User: The target is an excisionase family DNA-binding protein from Mycobacteriaceae, with this sequence: MANTWLMATEAADHAKVSTWTIREAVKQGELPAYAVGRSGRQYRLRVQDVDDWMMSRAWEPEWARPQNL

The starting binder is this nanobody: EVQLVESGGGTVQPGGSLRLSCEVSGTSFTLITSGWDRQAPGKQRELVATINIRGRIDYADSVKGRFAISRDKDKNTVYLEMNNLKPEDTAVYYCDVIIDIPGDDELDVSWGQGTQVTVSS

In silico complex, binder last:
Amino acid sequence: MANTWLMATEAADHAKVSTWTIREAVKQGELPAYAVGRSGRQYRLRVQDVDDWMMSRAWEPEWARPQNL
Amino acid sequence: EVQLVESGGGTVQPGGSLRLSCEVSGTSFTLITSGWDRQAPGKQRELVATINIRGRIDYADSVKGRFAISRDKDKNTVYLEMNNLKPEDTAVYYCDVIIDIPGDDELDVSWGQGTQVTVSS
Repeated sequence: MANTWLMATEAADHAKVSTWTIREAVKQGELPAYAVGRSGRQYRLRVQDVDDWMMSRAWEPEWARPQNL
Repeated sequence: EVQLVESGGGTVQPGGSLRLSCEVSGTSFTLITSGWDRQAPGKQRELVATINIRGRIDYADSVKGRFAISRDKDKNTVYLEMNNLKPEDTAVYYCDVIIDIPGDDELDVSWGQGTQVTVSS
């Protein structure tokens, strides 16, 4: 599989959402993420998974999400 | 902080089977993604298999149909069943995890020390 790999910030730019939104989707298992095979504390996302995720969430705008207020 | 303890490696003949285990322990963490990478001498590390908190599984094409990843949520343990092993599967296998620690906005990644798998006649 030919994949383009994104950092969380790049995935956020691609999907036009906050980096927090990307991290939350990863935490909930909605958006796959993968540990990078070199030393360090890094993970990446596949562009296709971000695209698939956006398609599954197209009708749910970000402002409708729960907020801590 | 978490500790990863890998076990189950060894030497087998071609066509043989091994089962790797990775037990994750520590305080106050949630496993988001667990997986296995491998590195053969002179080669880059490559992804072998992953399983995430919702049970989504991904395999490298080279191991599909021969390897099976699974996990035991109650024991925070990830398994890799390796069947029909080939000399090309010879490598050090590393367990890796993406975890969520309360109070940390960033997700953390941890790696095991690796376990040797050798497939030779």

What site does it cover?

Reply: It covers the target's helical residues Arg23, Val26, Lys27, Gln28 and Asp49, and loop residues from Gly29 to Tyr43, plus Arg46. Numbering is sequential along each chain, without an antibody scheme. All structures and outcomes here are computed, with no experiment behind them. Each variant edits the template, meaning the best binder so far.

User: Binder Asp108, in CDR3, only grazes the target's Arg41. Does D108L weaken the hold?

Reply: No, the predicted hold is unaffected. Leucine merely brushes the target's Gly40, trading one marginal contact for another. The template stays.

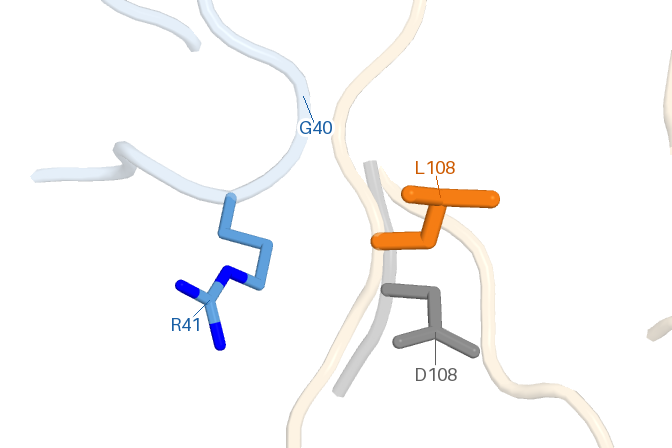
D108L beside target Gly40 and Arg41, with the old side chain gray, the new one orange and target residues blue. Dashes in these pictures mark polar contacts in a single prediction; a bond that most other predictions lack is treated as absent in the text.

User: In CDR2, Asp58 hydrogen-bonds to the target's Tyr34 and forms a salt bridge with its Arg46. Is the complex more or less stable with D58F?

Reply: About equally stable in the model, so the template stays. Phenylalanine rests against both residues, and binder Asp104 gains a salt bridge to target Arg41. These gains may offset the lost polar bonds.

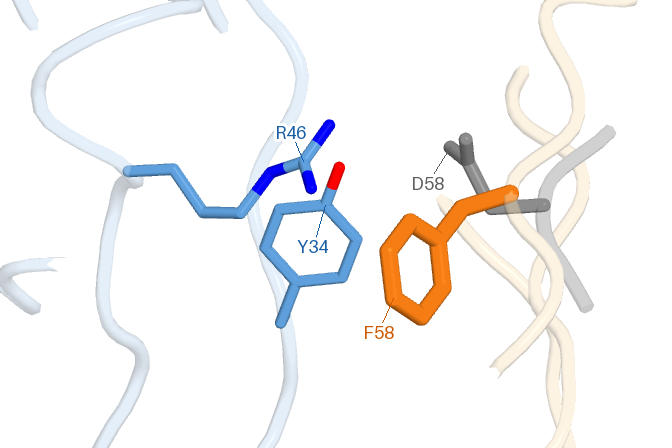
D58F with target Tyr34 and Arg46.

User: Thr50, also in CDR2, lies against the target's Tyr34. Would you keep T50K or drop it?

Reply: Drop it; predicted binding suffers. Lysine still touches Tyr34, so the contacts don't explain the loss. A long, charged side chain may be hard to accommodate there.

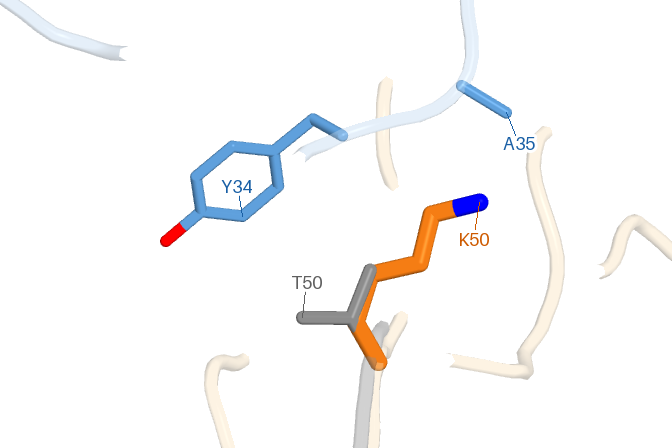
T50K with target Tyr34 and Ala35.

User: CDR3's Glu106 forms a salt bridge with the target's Arg23. Does E106K strengthen or weaken binding?

Reply: Neither; predicted binding stays about the same, and the edit is left out. Lysine hardly reaches Arg23, which suggests glutamate's salt bridge adds little.

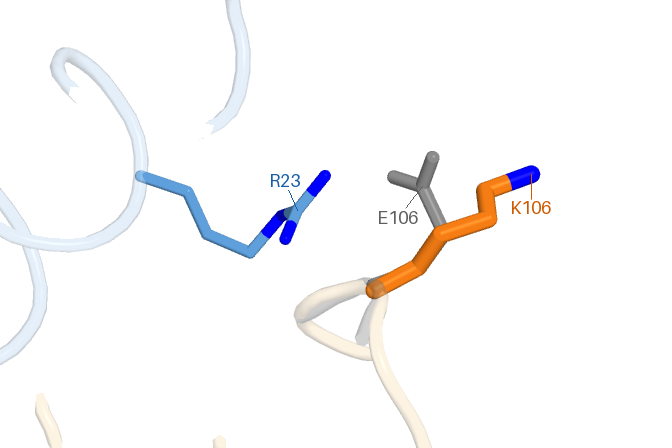
E106K beside target Arg23.

User: Leu107 in CDR3 nestles against the target's Val26, Lys27 and Tyr43. Does L107Y give better affinity than the template?

Reply: No, poorer predicted affinity. Tyrosine leaves that patch, only skimming target Arg41, and the binder shifts. New hydrogen bonds form to target Arg38, Gly40 and Arg41, but binder Thr50, Asp96 and Glu106 lose their contacts. The ring probably cannot fit where leucine does.

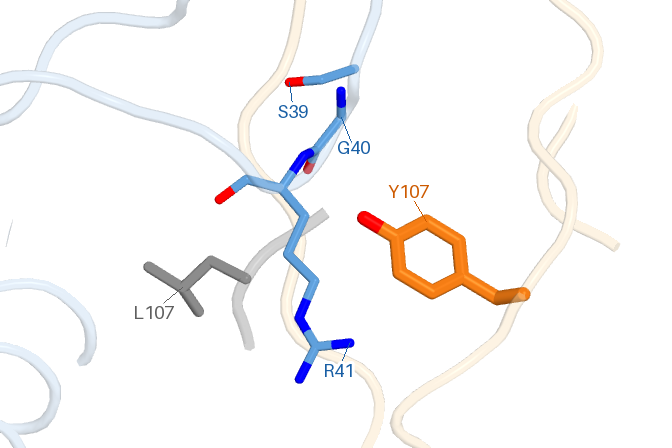
L107Y with target Ser39, Gly40 and Arg41, the old binder overlaid on the new pose.

User: Back at Glu106, with its bridge to the target's Arg23, say what E106D does to the interaction.

Reply: It tightens the predicted interaction, and this variant becomes the template. Aspartate keeps the salt bridge and also lies snugly against Arg23. Since lysine is tolerated here, the gain likely reflects the shorter side chain's fit more than charge alone.

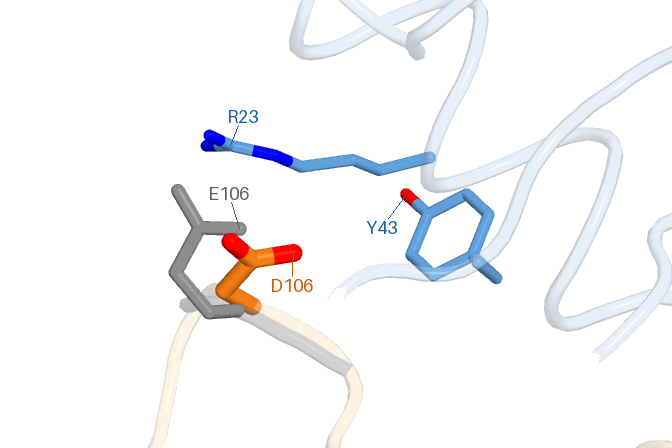
E106D with target Arg23 and Tyr43.

User: Asp96 in CDR3 touches the target's Ala35. Does D96W reduce the hold?

Reply: No, the modelled hold becomes firmer, and the edit joins E106D in the template. Tryptophan covers target Tyr34 as well as Ala35, though binder Ile98 loses touch with target Tyr43. An aromatic ring plausibly suits this largely nonpolar surface better than an unpaired charge.

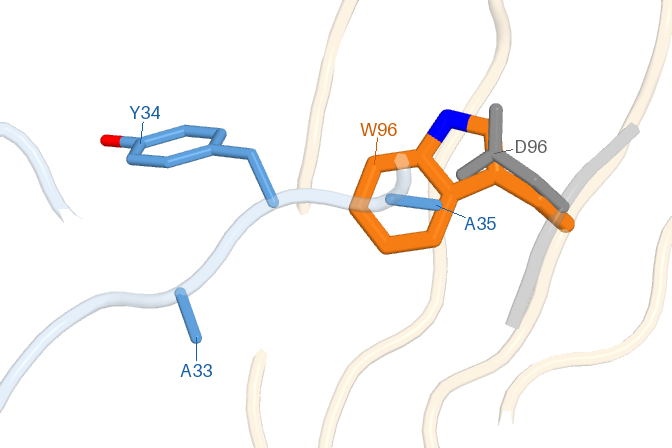
D96W with target Ala33, Tyr34 and Ala35.

User: With Thr50 lying against the target's Tyr34, would T50S make the complex more or less stable?

Reply: About equally stable, by prediction, so threonine stays. Serine keeps the contact, and binder Ile98 regains target Tyr43. Taken with the lysine result, this suggests a small, uncharged residue is enough.

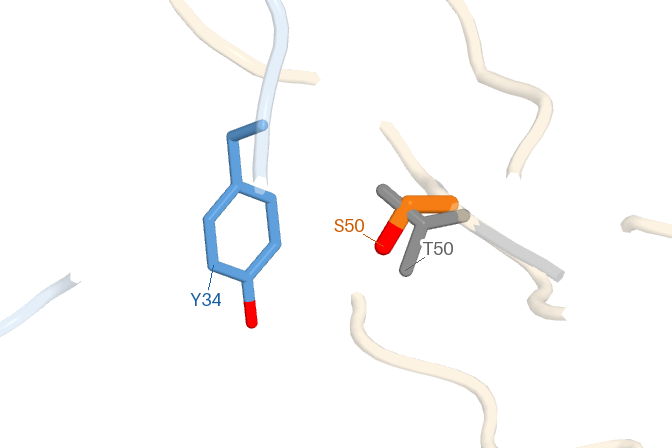
T50S beside target Tyr34.

User: Leu107 still sits against the target's Val26, Lys27 and Tyr43. Keep or drop L107R?

Reply: Drop it; binding is expected to suffer. Arginine abandons the patch and only grazes target Arg41. Binder Asp106 also loses the hydrogen bond and contact it now has with target Tyr43, although binder Val109 gains a backbone bond to Arg41. As with tyrosine, losing leucine's compact hydrophobic fit is the likely cost.

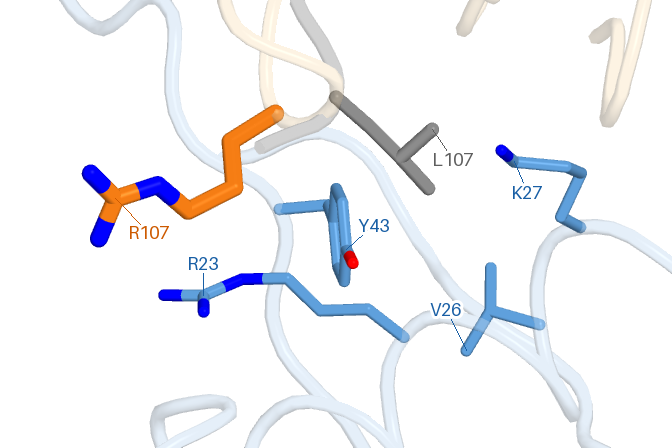
L107R with target Arg23, Val26, Lys27 and Tyr43.

User: CDR3's Asp105 just brushes the target's Arg23. Is D105E predicted to strengthen or weaken binding?

Reply: Neither; predicted binding is about level, and the template stays. Despite its extra reach, glutamate remains at the fringe of Arg23.

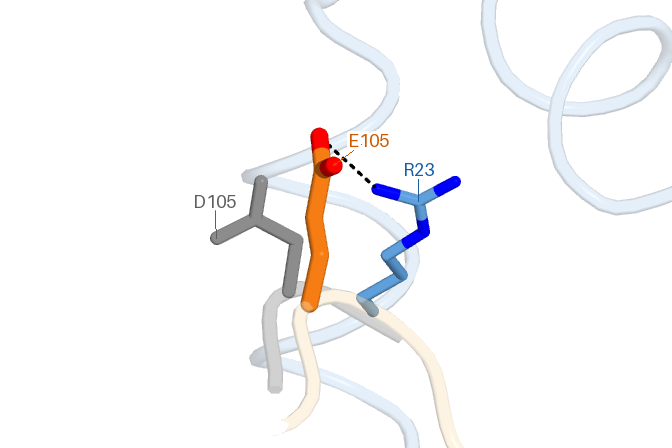
D105E beside target Arg23.

User: In the current template, Asp108 has a salt bridge to the target's Arg41. Does D108E give better affinity?

Reply: No, about equal predicted affinity, so it isn't adopted. Glutamate makes no lasting target contact, while binder Tyr94 and Ile98 pick up target Arg38 and Tyr43, respectively. The bridge seems dispensable, or those contacts compensate.

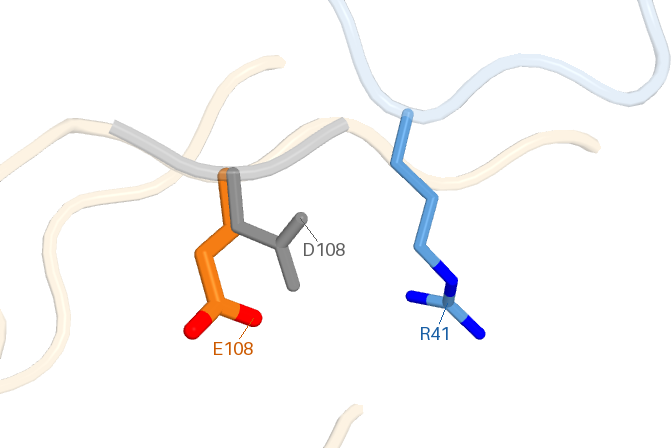
D108E beside target Arg41.

User: And what does D108W, replacing that same bridging aspartate, do to the interaction?

Reply: It tightens the modelled interaction and enters the template alongside E106D and D96W. Tryptophan lies against the target's Gly40 and Arg41. Binder Arg45, Leu107 and Trp111 gain hydrogen bonds to target Gly37, Arg41 and Ser39, respectively. The broad ring may steady this target loop in a way leucine and glutamate do not.

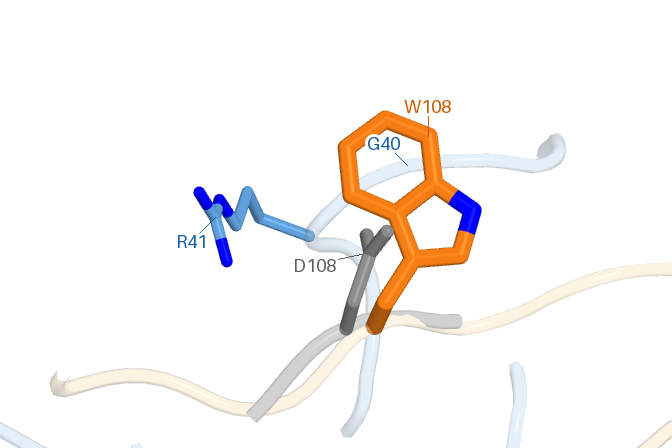
D108W with target Gly40 and Arg41.

User: Ile98 in CDR3 rests on the target's Ala33 and Tyr34. Does I98Q weaken the hold?

Reply: Yes, the predicted hold is reduced, so isoleucine stays. Glutamine only skims target Val26, Ala33 and Tyr43, and binder Leu107 loses its backbone bond to target Arg41. A polar amide is probably a poor match for this hydrophobic surface.

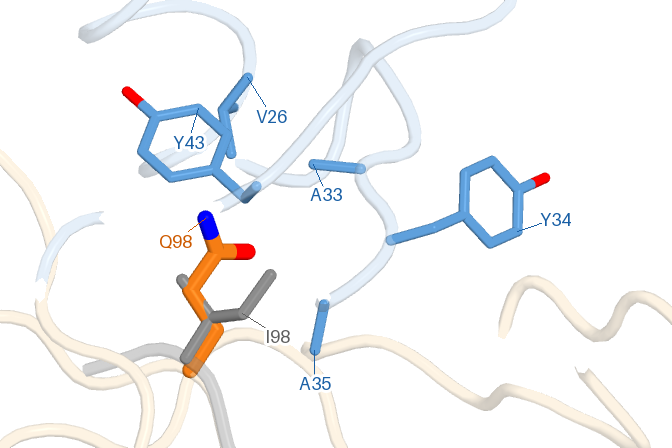
I98Q with target Val26, Ala33, Tyr34, Ala35 and Tyr43.

User: Asp106 now touches the target's Arg23, Arg41 and Tyr43, with a salt bridge to Arg23 and a hydrogen bond to Tyr43. Is the complex more or less stable with D106G?

Reply: Less stable in the model. Glycine gives up both bonds and scarcely reaches the arginines. It may also make the loop floppier. Aspartate's advantage apparently depends on a short side chain that still engages the target.

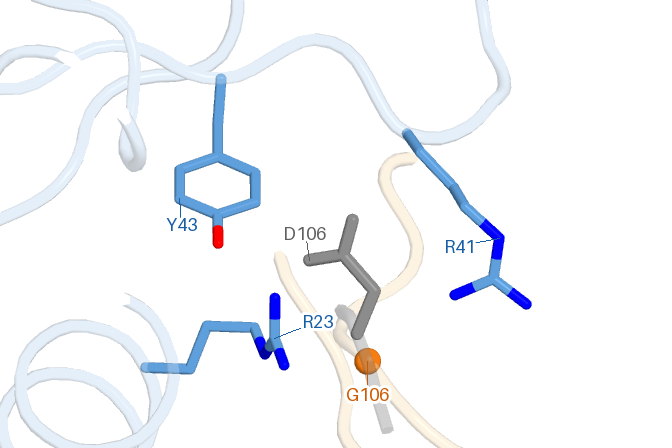
D106G with target Arg23, Arg41 and Tyr43.

User: CDR2's Arg56 leans on the target's Pro32 and pairs with its Asp49. Would you keep R56V?

Reply: Either way; predicted binding doesn't shift, and the template keeps arginine. Valine has no stable contact with the target, so the original contacts appear to contribute little.

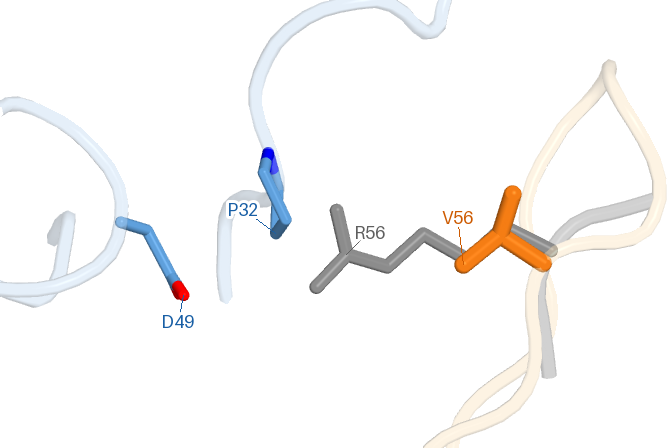
R56V with target Pro32 and Asp49.

User: Val109 in CDR3 contacts the target's Ala35 and Tyr43, and its backbone hydrogen-bonds to that of target Gly40. Does V109S strengthen or weaken binding?

Reply: It is predicted to weaken it. Serine keeps Ala35 and the backbone bond, and adds hydrogen bonds to the backbone of target Gly40 and Gln42, but loses Tyr43. Binder Arg45 and Arg56 also lose their contacts. The new polar bonds seemingly cannot replace valine's hydrophobic fit.

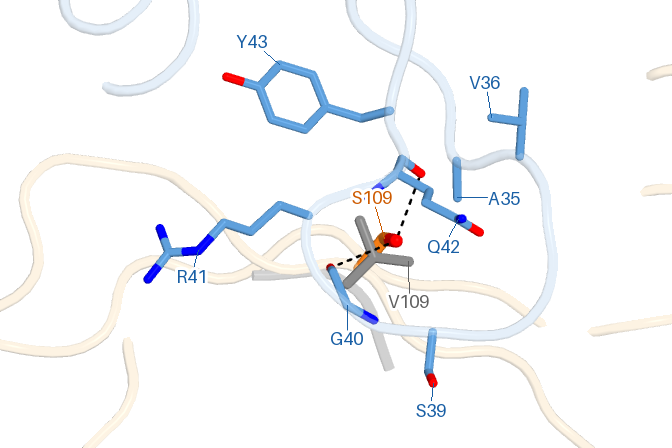
V109S with target Ala35, Val36 and Ser39 through Tyr43.

User: Asn52 in CDR2 hydrogen-bonds to the backbone of the target's Gly29. Does N52T improve on the template's affinity?

Reply: No, computed affinity is poorer. Threonine makes only glancing contact with Gly29, and binder Asp58 loses its hydrogen bond to target Tyr34. Threonine is probably too short to stand in for asparagine's amide.

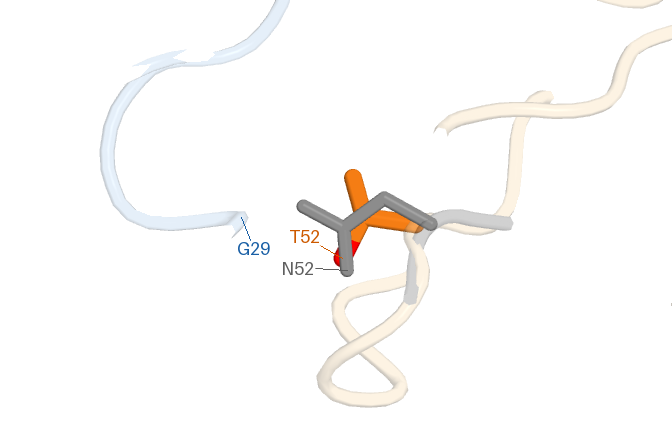
N52T beside target Gly29.

User: Ile32 in CDR1 sits against the target's Val26 and Lys27. Say what I32N does to the interaction.

Reply: It loosens the predicted interaction greatly. Asparagine hydrogen-bonds to the backbone of both residues in place of the nonpolar contact. Binder Arg45 also loses its bond to target Gly37, and binder Trp111 its contact with target Ser39. Hydrophobic cover of valine and the lysine's carbon chain likely matters much more than the new bonds.

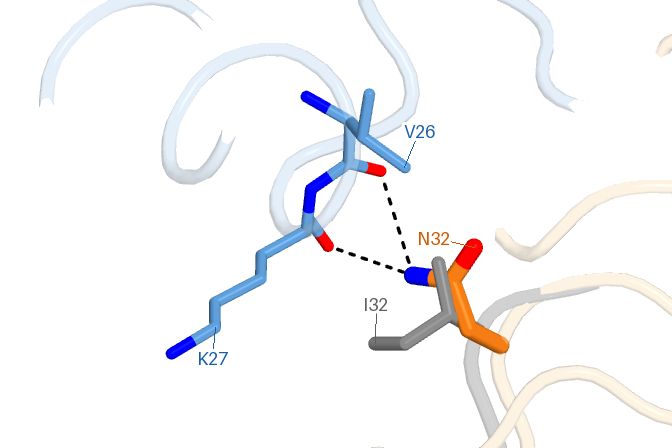
I32N with target Val26 and Lys27.

User: Val109 still has the target's Ala35 and Tyr43, plus the backbone bond to Gly40. Does V109F reduce the hold?

Reply: Yes, the predicted hold is greatly reduced. Phenylalanine keeps those contacts and spreads across target Gly37 through Gly40 and Gln42. Yet binder Arg45 and Asp58 lose their hydrogen bonds, and binder Asp106 no longer lies against target Tyr43. The ring may crowd the loop. With serine also unfavorable, this position seems to need a modest hydrophobic side chain.

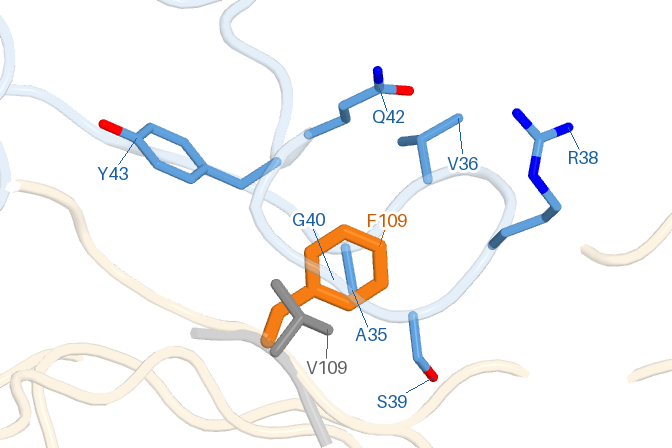
V109F with target Ala35, Val36, Arg38, Ser39, Gly40, Gln42 and Tyr43.

User: Which design comes out best overall?

Reply: The one carrying D96W+E106D+D108W, all in CDR3. Its interface is confidently modelled, and it is predicted to bind far better than the starting nanobody. Its sequence is: EVQLVESGGGTVQPGGSLRLSCEVSGTSFTLITSGWDRQAPGKQRELVATINIRGRIDYADSVKGRFAISRDKDKNTVYLEMNNLKPEDTAVYYCWVIIDIPGDDDLWVSWGQGTQVTVSS

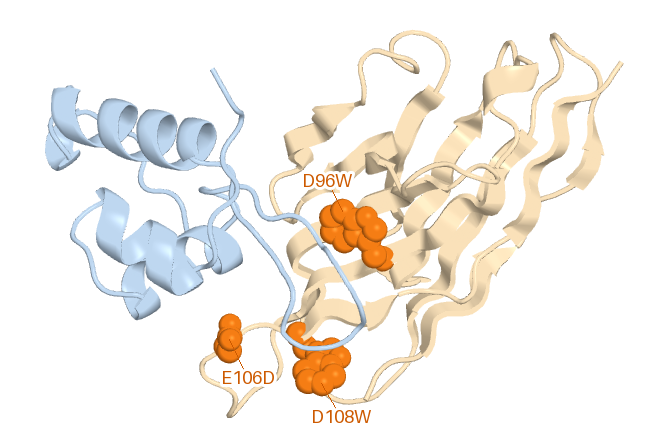
The final complex, with the target pale blue, the binder pale orange and the side chains that differ from the start as orange spheres.

User: What does this target want from a binder?

Reply: The predictions favor aliphatic side chains of the right size: binder Ile32 and Leu107 against target Val26 and Lys27, Ile98 on target Ala33 and Tyr34, and Val109 between target Ala35 and Tyr43. They favor tryptophan at binder position 96, over target Tyr34 and Ala35, and at 108, along target Gly40 and Arg41.

The preferred polar residues are precisely placed: binder Asp106 by target Arg23 and Tyr43, and binder Asn52 at the backbone of target Gly29. Binder position 50 suits something small and uncharged, while 56, 58 and 105 tolerate the replacements tried.

They argue against polar substitutes at the aliphatic positions, aromatic rings at 107 or 109, lysine at 50, threonine at 52 and glycine at 106. In these models, extra hydrogen bonds or wider contact do not pay when they disturb the hydrophobic fit.